# Side-chain swaps in an antibody against a forespore shell protein

Target, forespore shell protein from Hydrogenibacillus (possibly a single domain): MTMAETKPRHEVGLVDRKALAISGVVRIERFDRERFVLETDGGPLVITGAQLELKNFDVEAGEVAIEGRIDALQYVEAPDGRTKGWLGKLFR

Starting antibody Fv, with heavy (HC) and light (LC) chains each numbered sequentially: VH: QVQLLESGGKLVKPGGSLRLSCAASGFTFSNSHMIWIRQAPGKGLEWISYIDNSGSRIIYADSLMGRFTISRDNAKNSLYLQMNSLRTEDTAVYYCARRLPPLIQIKYGELGNIHWGQGTLVTVSS VL: DIVMTQSPLSLPVTPGEPASISCRSSQSSSDSTIGIALEWYLQKPGQSPQLLIYLISNRASGVPDRFSGSGSGTDFTLKISRVEAEDAGVYYCMQKSQTPSTFGGGTKVEIK

This is the structural model for those sequences.
Amino acid sequence: MTMAETKPRHEVGLVDRKALAISGVVRIERFDRERFVLETDGGPLVITGAQLELKNFDVEAGEVAIEGRIDALQYVEAPDGRTKGWLGKLFR
Amino acid sequence: QVQLLESGGKLVKPGGSLRLSCAASGFTFSNSHMIWIRQAPGKGLEWISYIDNSGSRIIYADSLMGRFTISRDNAKNSLYLQMNSLRTEDTAVYYCARRLPPLIQIKYGELGNIHWGQGTLVTVSS
Amino acid sequence: DIVMTQSPLSLPVTPGEPASISCRSSQSSSDSTIGIALEWYLQKPGQSPQLLIYLISNRASGVPDRFSGSGSGTDFTLKISRVEAEDAGVYYCMQKSQTPSTFGGGTKVEIK
């Protein structure tokens, strides 16, 4: 009740598997047309697909919008406590 | 219909205080992030403060030097700006603004949309 | 703070002719992969500002296709392919990549 009203939300909304809105984004680590790697209040998040484009970003609001063909959204955990080490394997 | 209505602007003397209000209707205020922006007469726009939907994340422009406080009351659909130690350079039209929740933005093709109020004039003069 | 510099400060335009407005940031975003999240606003006389373009090149809902935005790095441009009388006003760019968000100084478009 009161805790939900005082915490920032991390929300994901997907429309038609084409348009994706994400809140509670701390940082965009990197992206290209096939993948977005985000740090979020819900943890590290990898989005995969095709023809992905960043359509909006607002640093103060922590909001990201992506369009393209969305294939997967996967929350990941760093095995050694460092996000870059684990996520670097995914990129290479 | 989204409506934002600022009020409380008036003439005050330097060193005085003033509280602005922004009444919101036509949308889910408690899910929206809110912004105060000002415009001195004949001058450009200046972003001054931001508050997230819960009120837990607040950011101020450094130029305010700690003199203003942003707040919100989600039960009353209202945003506030408490202005203290007013100076003549604070003379401006003050606007509140908000963005739609992200899912609504993408669902209805309204990405990037921001709605501004009509503004309220604060004059700081002897 | 990122300083946004607009040019020209004033732009008289004959109706039906194109207009071009420039905006330059004092630095790139600290996150090199994102760049500058740049918006363009129009403030018509006696009105509050309205959003035209978000994230460099995307038109906001209801904005005519004669408005287009482009740019990369620190240099950005708003173009109006055919200026109409209703386009008169002051145009502002704004960056949302780095707190605090900052506006350019404005470009006044006048219809001659």

All structures and binding effects here are computed predictions, not measurements.

## Around the target's Glu60 loop

Problem: Is predicted binding worse or better with HC I59V than with the parent, the best design so far?

Solution: Neither. In CDR-H2, isoleucine and valine both rest against target Glu60, so the extra carbon seems dispensable. The starting design remains the parent.

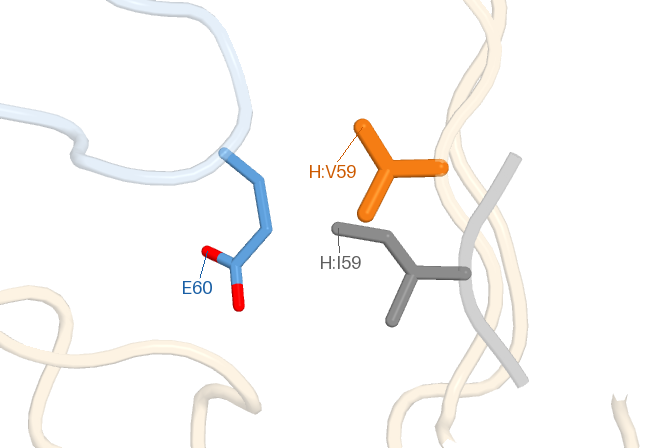
HC I59V beside target Glu60, with the old side chain gray, the new one orange and the target blue. The close-ups each come from a single predicted structure, whose polar contacts are dashed; some don't hold up in repeat predictions, and the text doesn't count them.

Problem: The LC S97L/S101V design and the parent are predicted to bind about equally. True or false?

Solution: True, so the parent stays. In CDR-L3, either residue at 97 only grazes target Phe57 and Val59. Val101 trades serine's hydrogen bonds to target Glu60 for packing, and LC Lys96 loses some contacts. A new hydrogen bond from HC Trp47 to Glu60 may compensate.

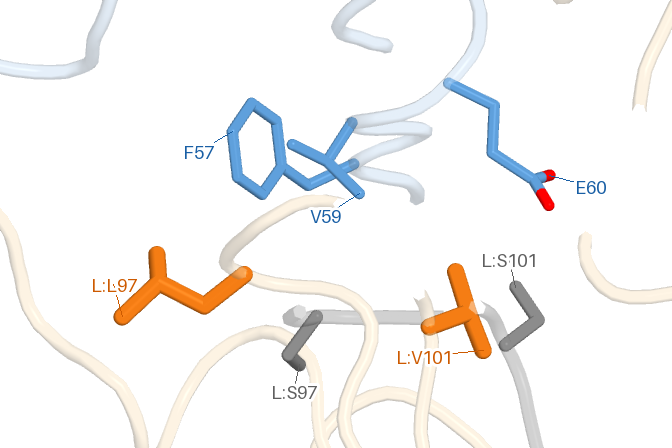
LC S97L/S101V with target Phe57, Val59 and Glu60.

Problem: Does HC I59L with LC S101N improve predicted affinity?

Solution: No, it falls. Both original residues contact target Glu60, and the variant cannot be placed reliably. Leucine's different branching or asparagine's greater length may fit poorly there, but their effects cannot be separated.

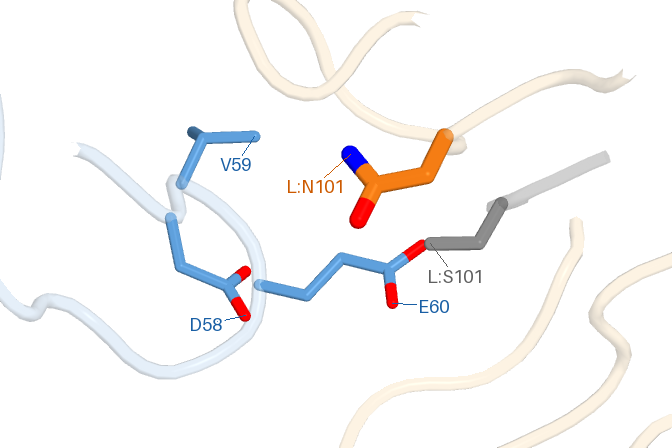
LC S101N with target Asp58, Val59 and Glu60.

## CDR-H3 and the interface rim

Problem: Is modelled binding worse or better with HC I106V plus LC Y54W?

Solution: Worse. HC Ile106, in CDR-H3, lies on target strand residues Val15, Ala19, Leu20 and Ala21, while framework LC Tyr54 skims target Lys55 and Asn56. Valine may underfill the patch or tryptophan may crowd the edge, though the new pose is uncertain.

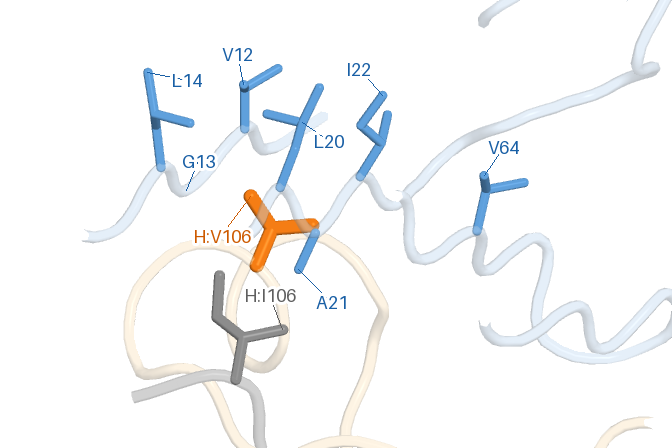
HC I106V laid onto the parent's pose, near target Gly13, Leu20 and Ala21.

Problem: HC K107Y/L111I leaves predicted binding about level. True or false?

Solution: False; it weakens. In the parent's CDR-H3, Lys107 brushes target Val15 and Leu111 meets target Ala65. Removing a charge or moving a branch toward the backbone could unsettle the loop, but no dependable pose emerges to tell.

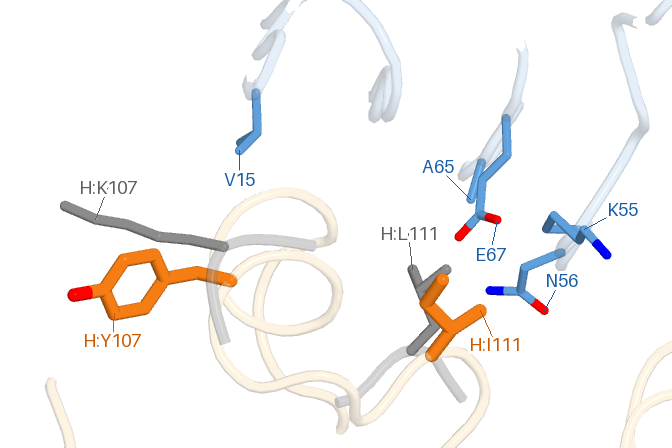
HC K107Y/L111I with target Val15, Lys55, Ala65 and Glu67.

Problem: Does HC S54H raise computed affinity above the parent's?

Solution: No, it is about equal. This CDR-H2 serine hardly reaches target Thr6, and histidine finds no lasting partner, suggesting a peripheral position. Elsewhere, HC Arg57 gains contact with target Ala61 while HC Ile106 loses target Val15.

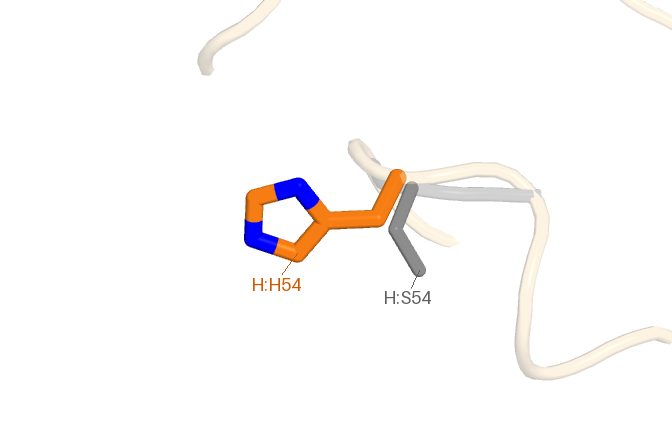
HC S54H, with the old binder laid onto the new pose and no target residue close enough to draw.

Problem: Is predicted binding worse or better with HC Q105T plus LC T33Q?

Solution: Neither. HC Gln105, in CDR-H3, lightly touches target Asn56, and LC Thr33, in CDR-L1, leans on target Arg30. Both swaps stay polar, which may explain the tolerance, although the variant's placement is doubtful.

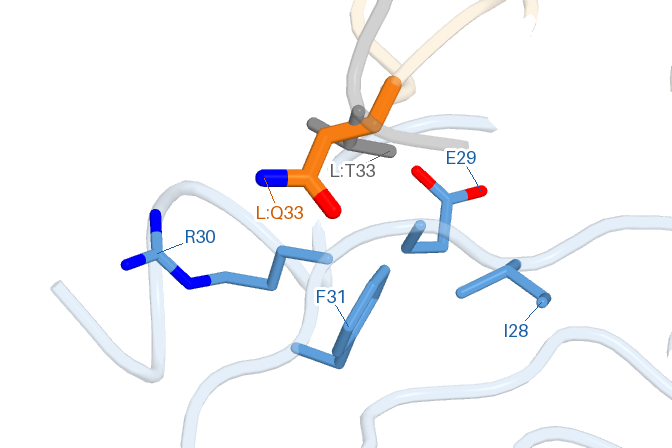
LC T33Q with target Ile28, Glu29, Arg30 and Phe31.

Problem: The HC I106F design matches the parent in modelled binding. True or false?

Solution: True, roughly. A ring might cover the nonpolar patch around target Val15 and Ala21 as isoleucine does, but the pose is too uncertain to confirm that. The starting design is still the parent.

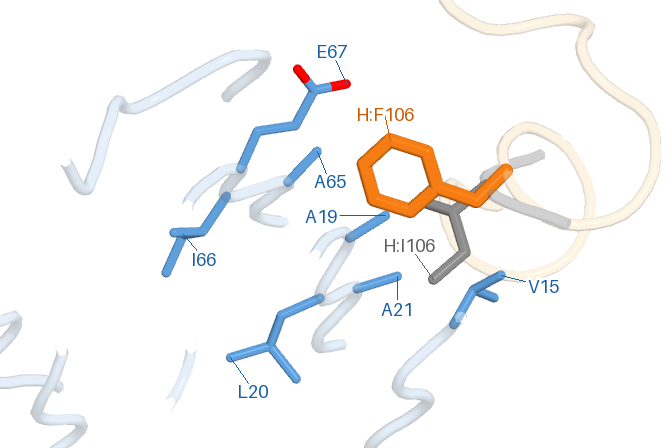
HC I106F with target Val15, Ala19, Leu20 and Ala21.

## The target's Phe57 to Glu60 stretch

Problem: Does LC K96R/Q98F give better predicted affinity?

Solution: No, poorer. In CDR-L3, Lys96 forms a salt bridge with target Asp58 and a backbone hydrogen bond with target Val59, which LC Gln98 just brushes. Arginine keeps the charge, so added bulk at either position may be the trouble. The variant has no trustworthy pose.

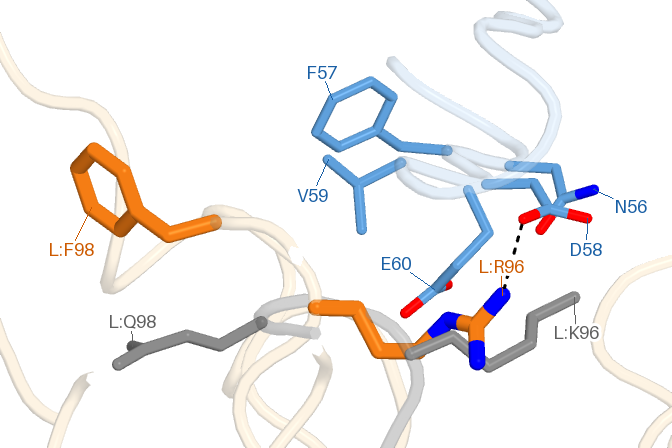
LC K96R/Q98F with target Phe57, Asp58 and Val59.

Problem: Is computed binding worse or better with LC A37W?

Solution: Neither. The CDR-L1 alanine scarcely reaches target Phe57, whereas tryptophan presses on both Phe57 and Leu54. HC Gln105 also gains a hydrogen bond to target Asn56, but LC Lys96 loses its backbone bond to target Val59. The gains and loss may cancel.

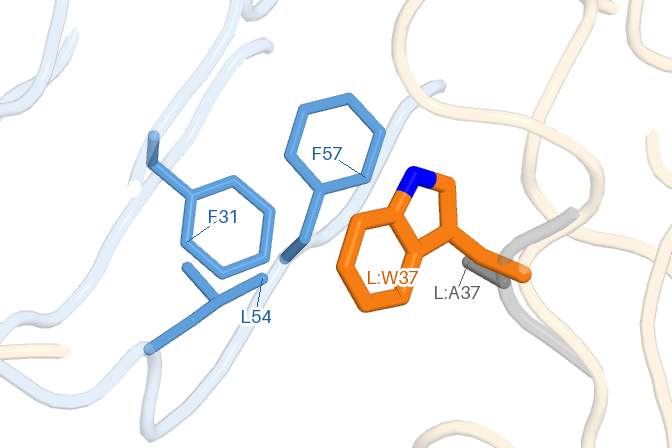
LC A37W near target Phe31, Leu54 and Phe57, with the old binder laid onto the new pose.

Problem: HC R57F and the parent are expected to bind about equally. True or false?

Solution: False; the variant is predicted to bind worse. This CDR-H2 arginine hydrogen-bonds to the backbone of target Glu60. A phenyl ring cannot make that bond and offers the acidic loop no countercharge, a plausible cause even though the new pose is unresolved.

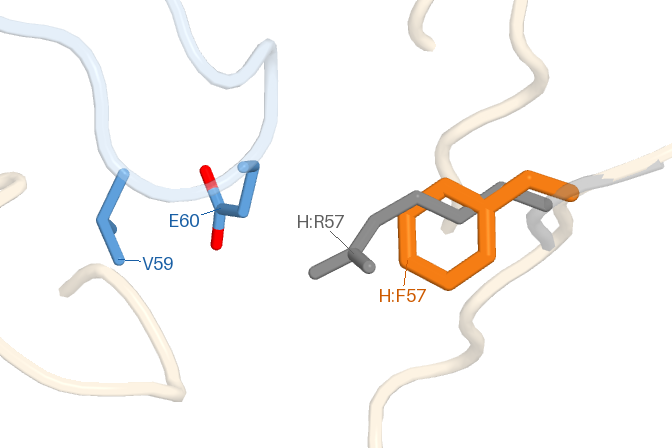
HC R57F laid onto the parent's pose, beside target Val59 and Glu60.

## The target's strands and adjoining loop

Problem: Does HC P102V with LC T33Y improve predicted affinity?

Solution: Yes, greatly, and this design becomes the parent. In CDR-H3, Val102 keeps proline's contacts with target Ala21 and Glu63, adds Ala65, and hydrogen-bonds to Glu63 through its own backbone. Unlike proline, valine has a backbone NH to donate, which may suit this strand. Neighbouring HC Leu103 shifts from target Gly13 to Val12. LC Tyr33 rests on target Arg30, as threonine did. Since the swaps come together, neither can take sole credit.

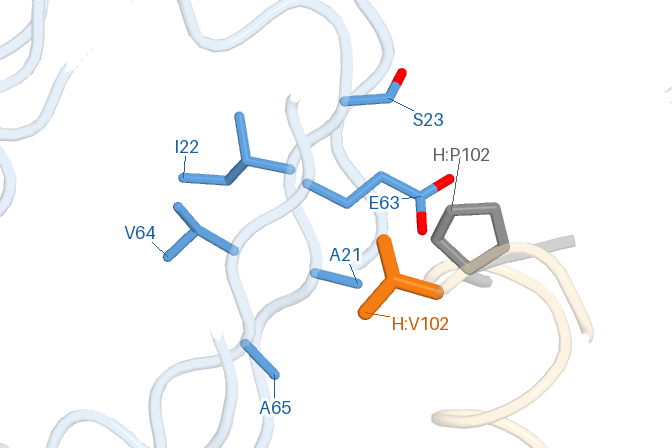
HC P102V with target Ala21, Glu63 and Ala65.

Problem: Is modelled binding worse or better with LC P100K?

Solution: Much worse. The proline only grazes target Glu60, so lost contact explains little, and the variant cannot be positioned with confidence. Proline may hold CDR-L3 in shape for LC Lys96 and Ser101, a role that a positive charge near Glu60 would not replace.

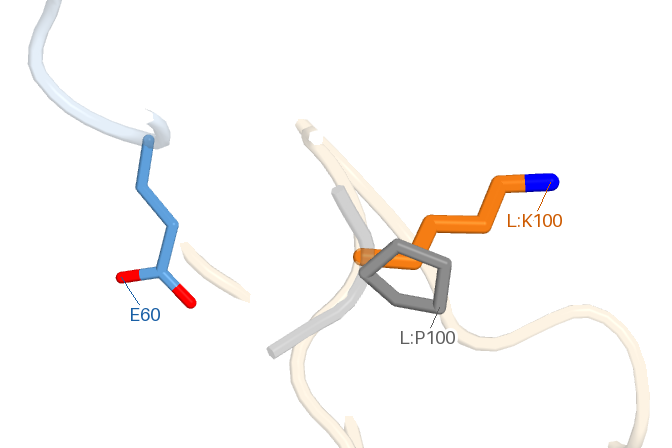
LC P100K beside target Glu60.

Problem: HC L111F leaves predicted binding about the same. True or false?

Solution: False; it improves, making this the new parent. Leucine touches target Lys55 and Ala65, and phenylalanine keeps both while reaching Glu67. The broader ring probably covers the small alanine and the carbon stems of its charged neighbours more fully. HC Gln105 also gains a hydrogen bond to target Asn56, while HC Leu103 loses target Val12.

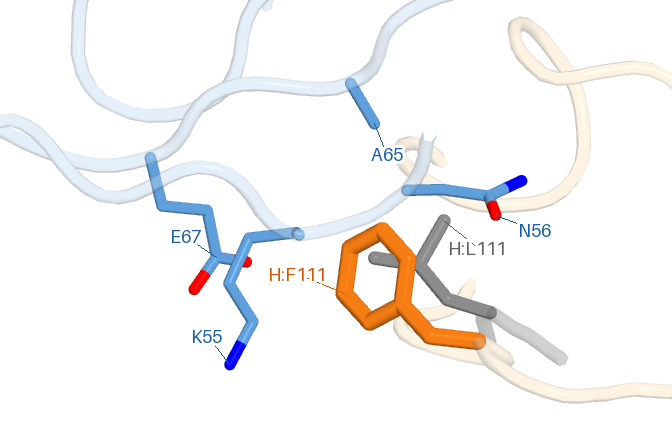
HC L111F with target Lys55, Asn56, Ala65 and Glu67.

Problem: Does HC L103A/F111V give better computed affinity than the parent has?

Solution: No, far poorer. Ala103 keeps only a trace of leucine's contact with target Ala21, and Val111 no longer holds target Lys55, Ala65 or Glu67. HC Val102 and Ile106 shift as well, leaving target Ala21 and Val15 respectively for other partners. Together, the smaller side chains seem to leave CDR-H3 poorly seated.

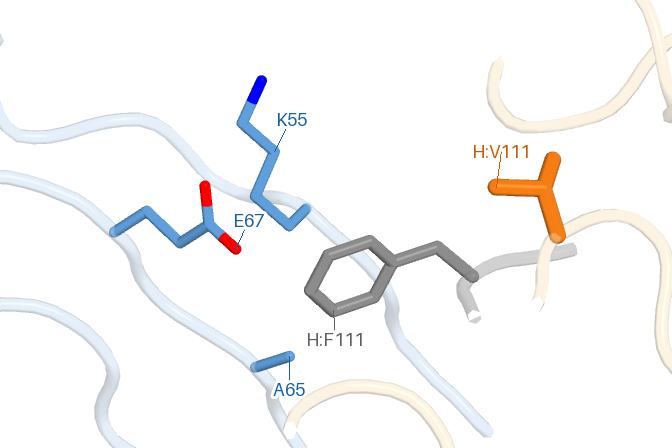
HC F111V with target Lys55, Ala65 and Glu67.

Problem: Is predicted binding worse or better with HC L103F?

Solution: Better, and the swap carries forward. Leucine sits on target Ala21 alone, whereas phenylalanine spans two strands, covering Glu11, Val12 and Gly13 as well as Ala21, Ile22 and Ser23. The small glycine, alanine and serine likely leave a shallow surface that suits a flat ring.

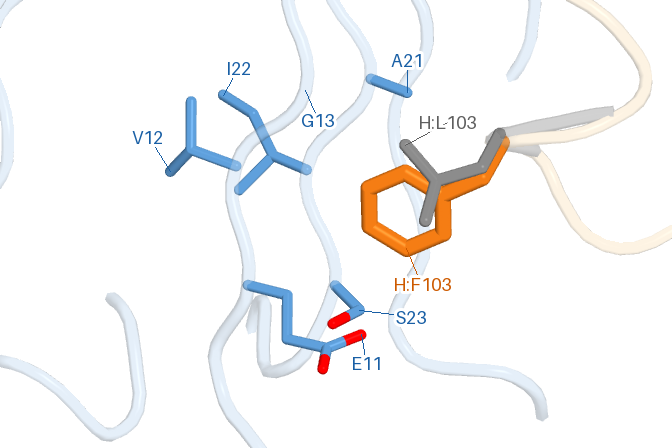
HC L103F with target Glu11, Val12, Gly13, Ala21, Ile22 and Ser23.

Problem: HC P101T and the parent are about equal in modelled binding. True or false?

Solution: True, so the parent stays. Either CDR-H3 residue merely skirts target Glu63, and HC Arg57 loses its packing against target Ala61 without evident cost. This proline's rigidity appears unnecessary.

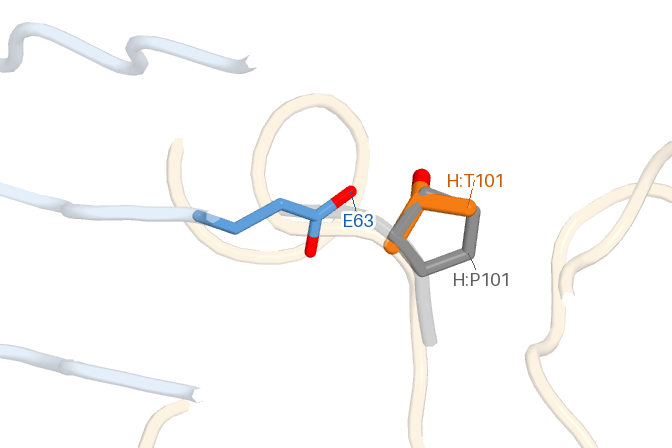
HC P101T beside target Glu63.

## What the target wants from a binder

The best design carries HC P102V/L103F/L111F and LC T33Y. It is predicted to bind far better than the starting antibody, with a confidently modelled interface.

Its sequence is: VH: QVQLLESGGKLVKPGGSLRLSCAASGFTFSNSHMIWIRQAPGKGLEWISYIDNSGSRIIYADSLMGRFTISRDNAKNSLYLQMNSLRTEDTAVYYCARRLPVFIQIKYGEFGNIHWGQGTLVTVSS VL: DIVMTQSPLSLPVTPGEPASISCRSSQSSSDSYIGIALEWYLQKPGQSPQLLIYLISNRASGVPDRFSGSGSGTDFTLKISRVEAEDAGVYYCMQKSQTPSTFGGGTKVEIK

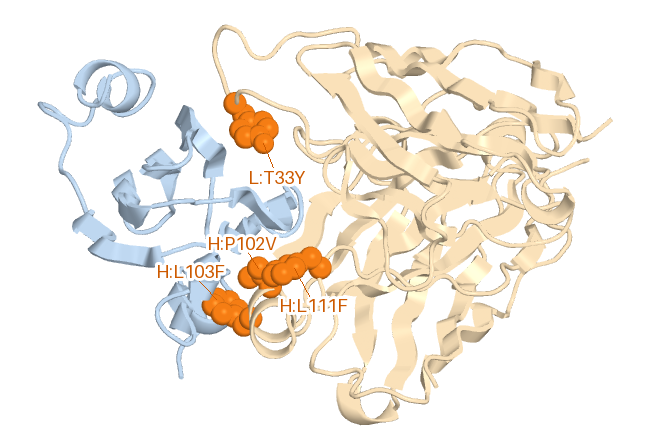
The final complex, with the target pale blue, the binder pale orange and side chains that differ from the start as orange spheres.

On the target's strands, the predictions favor broad nonpolar coverage from CDR-H3. Phenylalanine suits HC 103, over target Gly13 and Ala21, and HC 111, over target Lys55, Ala65 and Glu67. HC 106 appears to need a sizeable hydrophobic side chain. HC Val102, bonding to target Glu63 through its backbone, is favored together with LC Tyr33, which in the final model lies against target Ile28 and Phe57.

From target Asn56 to Glu63, the predictions favor keeping polar partners. In the final model, HC Arg57 bonds to the Val59 and Glu60 backbone, LC Ser101 to Glu60, LC Lys96 to Asn56 and Val59, HC Gln105 to Asn56, and HC His33 to Glu63.

The predictions argue against shrinking HC 103 and 111 together, putting phenylalanine at HC 57, or replacing LC Pro100 with lysine. Extra contact alone, as with tryptophan at LC 37, need not improve predicted binding.